# Redesigning a nanobody against a sugar phosphate isomerase

Our target is a sugar phosphate isomerase from Actinomycetes: MLRTLHRLDIGSAALPLVEDALRTNDTRLVAAAVGPYAAAHLDAHQWRHAVLKCLFTGVPVDCVDALARRALGDLELARMLGDFAAERTAAGRDVPADLAYVLSCTAPATTVPSQES

Here is the starting nanobody, numbered sequentially along its chain: QVQLQESGGGLVQSGGSLRLSCAASRNISSINVMGWYRQAPGNQRELVASIIYETVPWYVDSVKGRFTISRDIAENTVYLQMNSLNPEDTAVYYCKGIRLPRDEILSYWGKGTQVTVSS

Predicted starting complex, target first:
């Protein structure tokens, strides 16, 4: 059901179902929740937390629809991913391999001049 | 800022091996993500392998089990060991680093090294 929500012309009406699924630790529900409907209807804040939910629960990030497109240039996502990796490293915990992929997606694929701080 | 320079490319027969090196001008412990990309003529540049710190690396499915990314902090170098090469691996390979200072995403590219795998 969740995987096919994007095929219904319902706008944001199904967001509560997606949000409920993302509150669980059921990896099948989390994987279904991050599909095309979420890519189209979650705001940036909700979407960033959904990505981190996948990393935390072990849901493969290739389940996240439009991941590379939405991640590109997202400074807040990059910061959240960096903090996640640093916290787990400091605690002696594994950093999921998928985190490296998502963080790589936040940077442009072409050479772009560095911004000044 | 950070300069990256690749080496180790060349011509190799199918089934062969190459080891690419990416030397950094700065301490790579300060670079959050290191990765290898490749671009064949007419294609978009694709991420091949990516690593954060000394953790489990990410690989694209087409190279899993054949390619290994690693970091040597003492040598300030990132490597890509490429085994069981086939002609579809032919591309220019680029090293990339990403730093995440406060409020920025900074990326650095090497100039690329050609890998050609003959049939």
């Amino acid at each position: 059901m969740l995987r096919t929500l994007h095929r219904l012309d319902i706008g944001s009406a199904a967001l509560p179902l997606v949000e409920d699924a993302l509150r669980t630790n059921d990896t099948r529900l989390v994987a279904a929740a991050v599909g095309p409907y979420a890519a189209a209807h979650l705001d940036a804040h909700q979407w960033r937390h959904a990505v981190l939910k996948c990393l935390f629960t072990g849901v493969p990030v290739d389940c996240v629809d439009a991941l590379a497109r939405r991640a590109l240039g997202d400074l807040e996502l990059a910061r959240m991913l960096g903090d996640f990796a640093a916290e787990r490293t400091a605690a002696g915990r594994d950093v999921p391999a998928d985190l490296a992929y998502v963080l790589s997606c936040t940077a442009p694929a072409t050479t772009v001049p560095s911004q000044e701080s | 800022q950070v300069q990256l320079q690749e080496s180790g490319g060349g011509l190799v027969q199918s089934g062969g091996s190459l080891r690419l090196s990416c030397a950094a001008s700065r301490n790579i412990s300060s670079i959050n993500v290191m990765g290898w990309y490749r671009q064949a003529p007419g294609n978009q540049r694709e991420l091949v392998a990516s690593i954060i710190y000394e953790t489990v690396p990410w690989y694209v499915d087409s190279v899993k089990g054949r390619f290994t990314i690693s970091r040597d902090i003492a040598e300030n170098t990132v490597y890509l060991q490429m085994n069981s090469l086939n002609p579809e691996d032919t591309a220019v390979y680029y090293c990339k680093g990403i730093r995440l200072p406060r409020d920025e995403i900074l990326s650095y590219w090497g100039k690329g090294t050609q890998v050609t795998v003959s049939s």

Every structure and binding effect we discuss is computed; nothing has been measured.

## 1. I105T

We begin in the nanobody's CDR3 with I105T, and predicted affinity falls sharply. The isoleucine nestles among target G73, L75, A78, T106 and A107. With threonine, the nanobody can no longer be placed reliably on the target. A smaller, polar side chain probably fills this largely nonpolar patch poorly. The starting design remains our best so far, the incumbent.

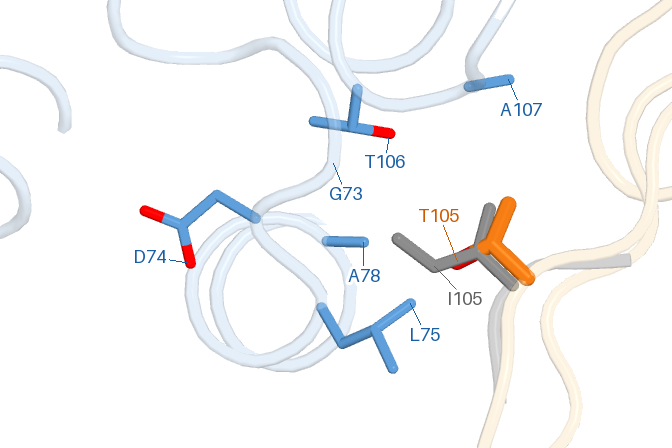
I105T among target G73, L75, A78, T106 and A107, with the old side chain gray, the new one orange and target residues blue. Each close-up shows one of several predicted models, with close polar atoms joined by dashes; the text follows the consensus of the predictions, so the two can differ.

## 2. W58M

Over in CDR2, W58M is predicted to impair binding severely. The tryptophan lies against target A97 and Y101, and methionine leaves the binding arrangement uncertain. Both side chains are hydrophobic, so I read this as a need for the broad, rigid ring. We keep W58.

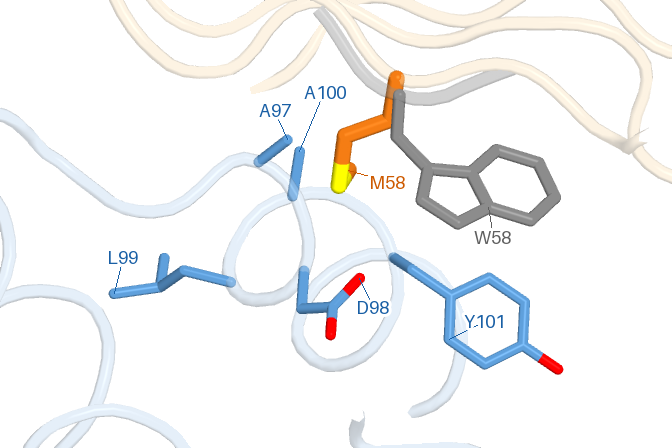
W58M overlaid on the incumbent's pose, beside target A97, A100 and Y101.

## 3. I98V

With I98V in CDR3, computed binding goes down. Valine is just one carbon smaller and still meets target A107. But look further out: binder K96 loses its hydrogen bond to the backbone of target P108, and binder W109 leaves target A109. The cost may come from loosening that target loop. I98 stays.

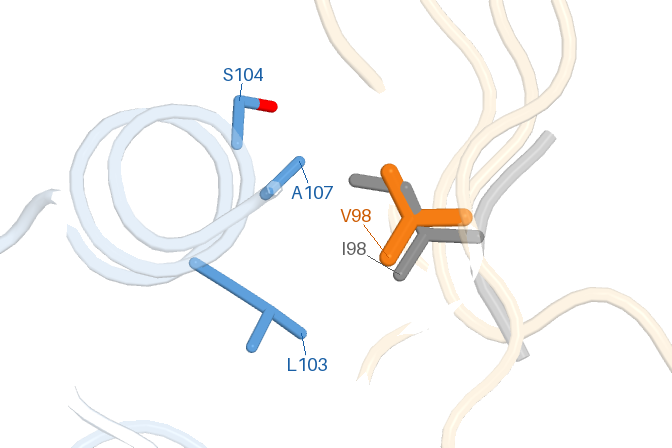
I98V beside target L103, S104 and A107.

## 4. S50D

S50D, in CDR2, is expected to hurt a great deal. The serine rests on target A100 and hydrogen-bonds to its backbone and to target S104. Aspartate keeps all of this except the backbone bond, while binder K96 and W109 again lose target P108 and A109. A charged carboxylate cannot donate a hydrogen bond as a hydroxyl can, and burying it is probably costly. We retain serine.

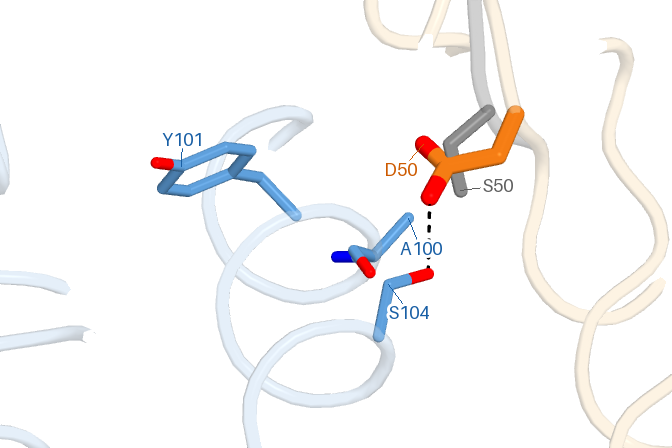
S50D facing target A100, Y101 and S104.

## 5. E104H

The CDR3 change E104H leaves predicted affinity about where it is. Either side chain only grazes target L75, so the charge here seems to matter little. Binder W109 loses contact with target T111 at no evident cost, and the incumbent stands.

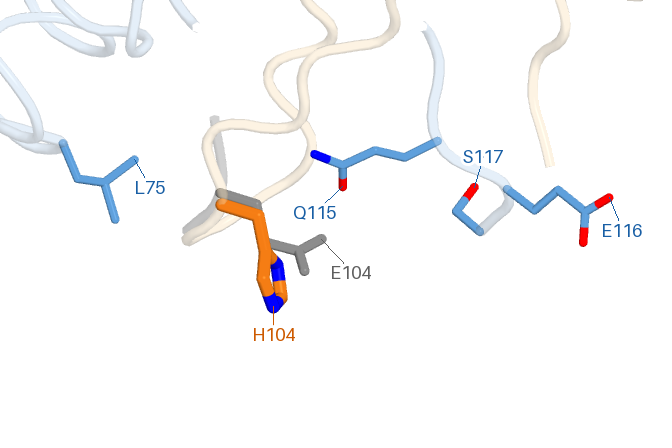
E104H near target L75, Q115, E116 and S117.

## 6. V56T and P101G

Now we pair V56T in CDR2 with P101G in CDR3, and predicted affinity rises. Threonine sits on target A97 as valine does. Glycine brushes target L75, where proline has no lasting contact, and the backbone of binder R102 gains a hydrogen bond to target R79. Binder W109 lets go of target T111.

Perhaps a more flexible loop permits the new bond, but we cannot divide the credit between the changes. Both go into the new incumbent.

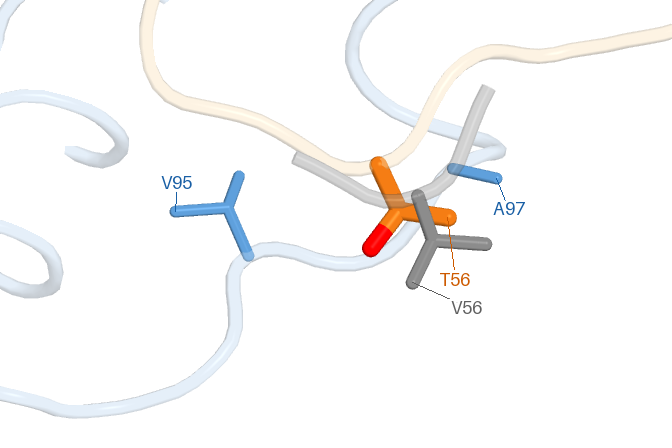
V56T beside target V95 and A97.

## 7. E54Y

With E54Y in CDR2, the design ranks about level with the incumbent. Neither residue engages the target consistently, so the ring apparently has nothing to lie against. Binder W109 regains target T111, again with little effect. We keep E54.

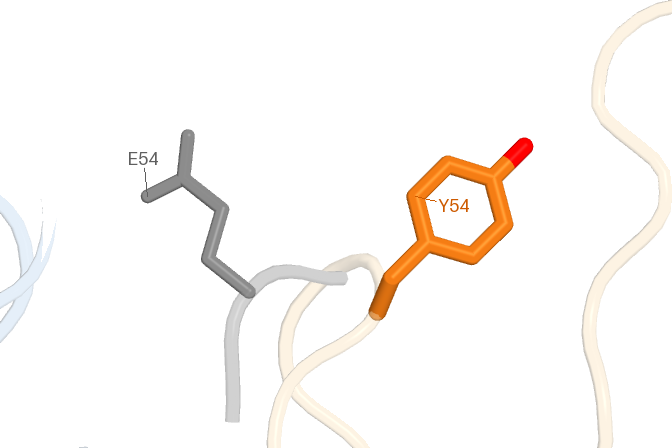
E54Y with the earlier binder overlaid on the new pose, and no target residue near enough to draw.

## 8. I52L

Computed binding hardly moves with I52L, also in CDR2. Isoleucine presses against target L99 and A100, whereas leucine only skims those residues, along with A85 and L103. Binder K96 gains a hydrogen bond to the backbone of target A107. Gains and losses may cancel, and the incumbent holds.

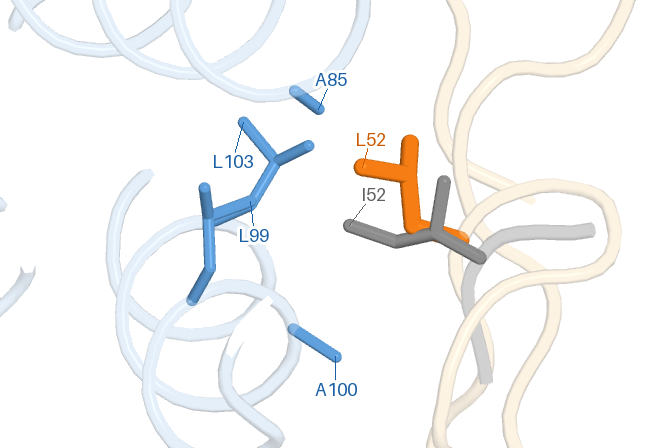
I52L among target A85, L99, A100 and L103.

## 9. V33L

Turning to CDR1, V33L is predicted to improve binding. Valine reaches target L103, and the longer leucine also reaches A100, a helical turn away, taking over that packing from binder S50 and I52. Meanwhile, binder T56 gains a hydrogen bond to the backbone of target V95. A better fit along the helix is a plausible explanation. This design becomes the incumbent.

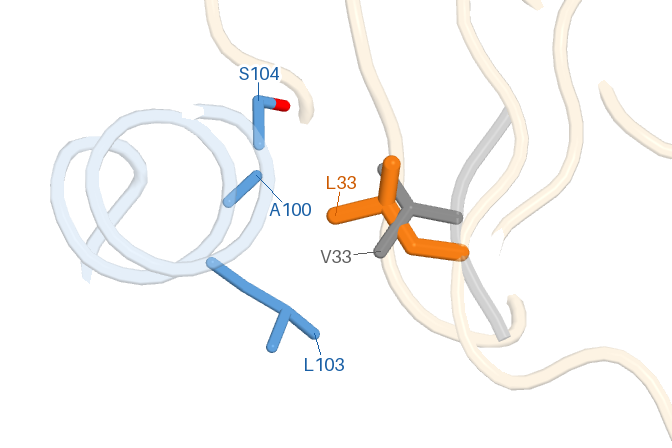
V33L against target A100, L103 and S104.

## 10. I98L

Back in CDR3, I98L makes little difference to predicted affinity. Isoleucine now contacts target S104 and A107; leucine turns to L103 instead, and binder W109 picks up target T111. That looks like an even trade, so we stay with isoleucine.

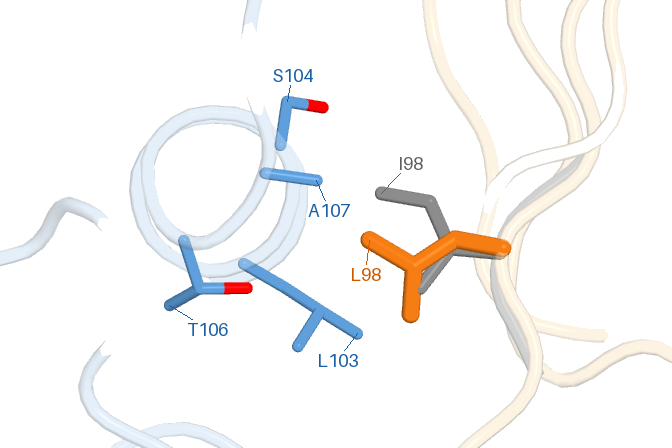
I98L beside target L103, S104, T106 and A107.

## 11. I98V

We meet I98V again, and on this incumbent computed binding is essentially unchanged. Valine keeps target A107 and gives up S104, but binder L33 picks up that serine and binder I105 gains target A107. The losses around the target loop in design 3 do not recur. So the cost of a change can depend on its neighbours, which here may compensate. We still carry I98 forward.

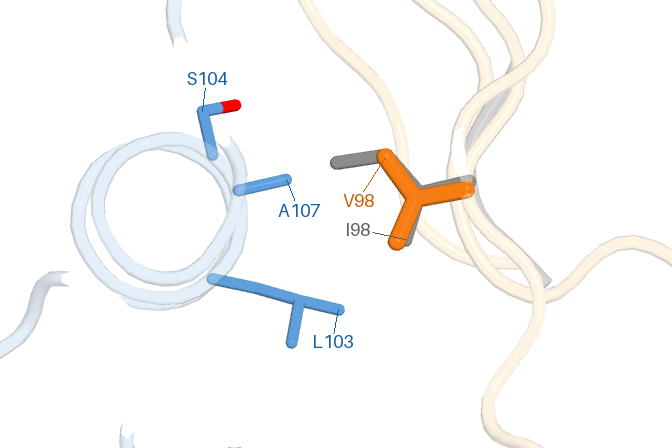
I98V next to target L103, S104 and A107.

## 12. G101T

G101T, in CDR3, is expected neither to help nor to hurt. Both residues make only glancing contact with target L75 and R79. Notice what this does to our idea from design 6: glycine's unusual flexibility seems unnecessary. The incumbent is unchanged.

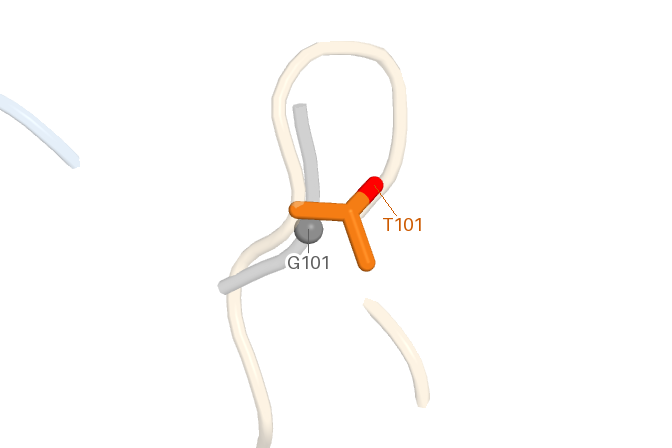
G101T, with no target residue close enough to draw.

## 13. G101A

At the same position, G101A ranks alongside the incumbent. Alanine still brushes target L75, though no longer R79. If this position contributes to the gain in design 6, removing proline may matter more than which small residue replaces it. G101 stays.

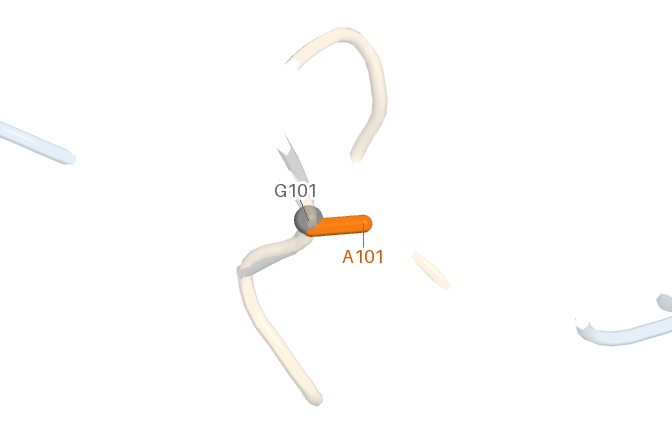
G101A, with no target residue within drawing range.

## 14. S50L and W58M

Combine S50L and W58M in CDR2, and computed binding goes down steeply. The changes remove the hydroxyl that bonds to target A100 and S104 and the ring that covers target A97 and Y101, and no dependable complex emerges. Because W58M is so damaging alone, we cannot tell what the leucine does. We take neither change.

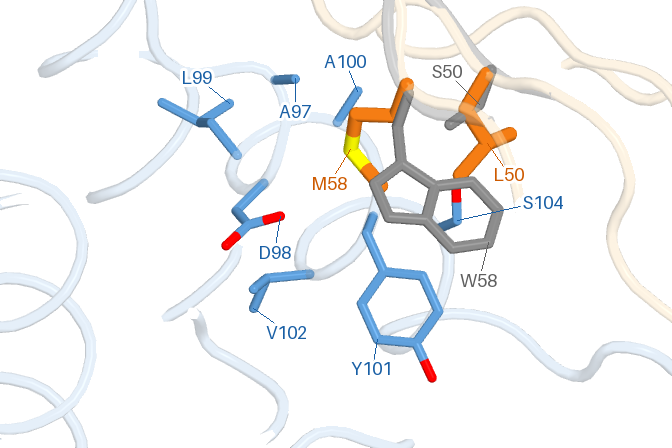
S50L and W58M overlaid on the incumbent's pose, near target A97, A100, Y101 and S104.

## 15. Y53S

Y53S, in CDR2, is predicted to impair binding. The tyrosine only just reaches target A85, and serine makes no stable contact. The neighbours tell us more: binder T55 loses target V95, while binder T56 loses target A97 and its hydrogen bond to V95. New packing of binder I52 on target A100 and binder T56 on target V95 apparently fails to compensate. The ring may help position the loop, and we keep it.

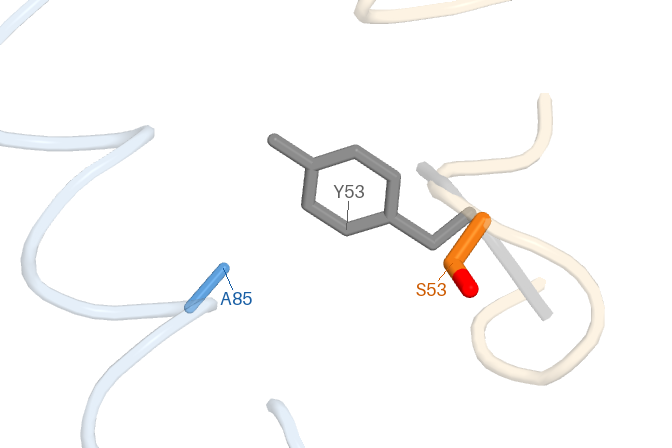
Y53S beside target A85.

## 16. I98P

Predicted affinity falls a long way with I98P in CDR3. Where isoleucine sits against target S104 and A107, proline gives us no trustworthy arrangement to inspect. This incumbent tolerates leucine and valine, so I suspect the backbone, which proline constrains and deprives of an amide hydrogen. The incumbent remains.

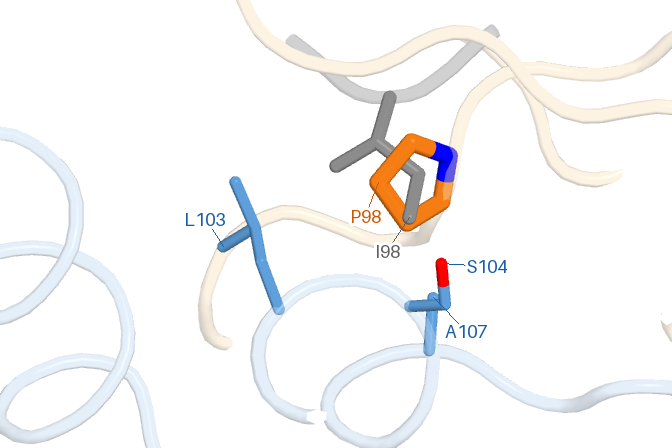
I98P overlaid on the incumbent's pose, near target L103, S104 and A107.

## 17. I52Y

With I52Y in CDR2, computed binding goes up. Tyrosine keeps isoleucine's contacts with target L99 and L103 and extends to A85. Binder L33 gains target S104 and binder W109 gains target T111, although binder I105 loses target A78. Recall that leucine, on an earlier incumbent, only skims this site; the larger ring probably fills the space between the target's helices better. We have a new incumbent.

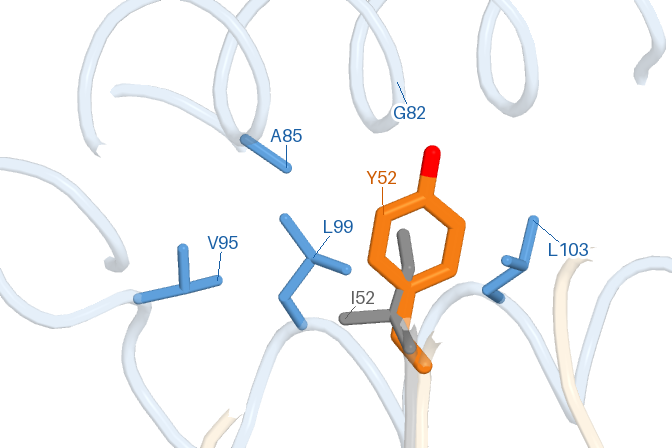
I52Y among target G82, A85, V95, L99 and L103.

## 18. T56D

T56D, in CDR2, is expected to hurt badly. Aspartate still rests on target A97, but it loses the hydrogen bond to the backbone of target V95 and brings a negative charge close to target D94. Repulsion and the missing donor probably both contribute. Binder W58, I98 and W109 also lose target A97, S104 and T110, respectively. We keep threonine.

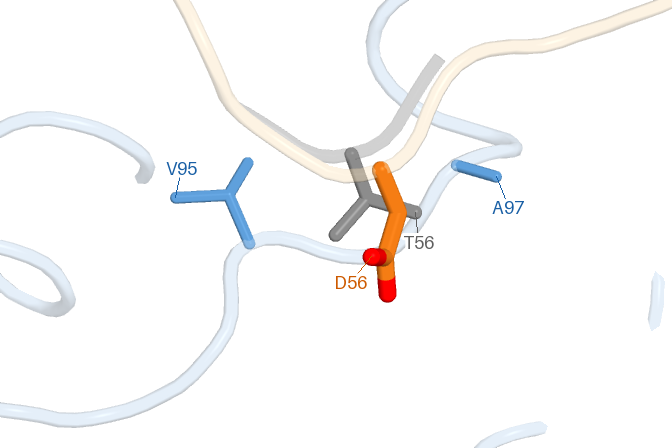
T56D beside target V95 and A97.

## What this target wants from a binder

Our best overall is design 17, which carries V33L, I52Y, V56T and P101G. It ranks far higher than the start, and its interface is predicted with confidence.

Here is its sequence: QVQLQESGGGLVQSGGSLRLSCAASRNISSINLMGWYRQAPGNQRELVASIYYETTPWYVDSVKGRFTISRDIAENTVYLQMNSLNPEDTAVYYCKGIRLGRDEILSYWGKGTQVTVSS

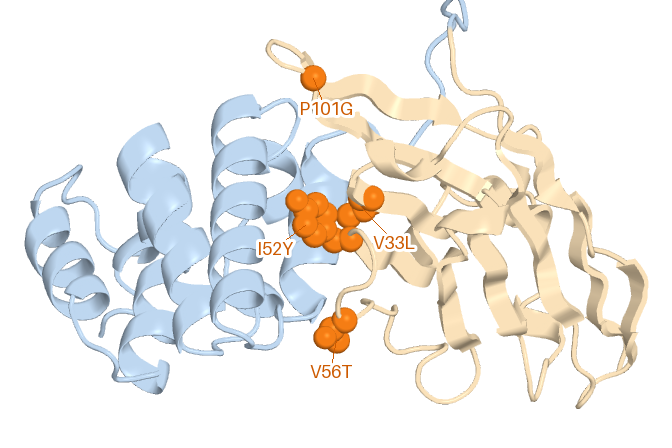
The whole final complex, with the target pale blue, the binder pale orange and the side chains changed by V33L, I52Y, V56T and P101G as orange spheres.

So what should you take away? The predictions favor substantial hydrophobic and aromatic side chains along the target helix from A97 to T106. Binder W58 covers target A97 and Y101, with framework L47 also meeting Y101. Binder L33 spans target A100, L103 and S104, and binder Y52 links target L99 and L103 to A85. In CDR3, they favor nonpolar I105 against target G73, L75 and T106, and an aliphatic residue at binder position 98, where isoleucine is the safest choice.

They also favor small hydrogen-bond donors facing the target's backbone: binder S50 at target A100, and binder T56 at target V95. Binder K96 and the backbone of binder R102 bond to target P108 and R79, and framework W109 lies along target A109 to T111, though none of these is tested directly. Binder positions 54, 101 and 104 accept the substitutions tried, while Y53 seems worth keeping despite its scant contact.

On these predictions, avoid aspartate at binder positions 50 and 56, proline at 98, and trading the bulk of W58 or I105 for something smaller.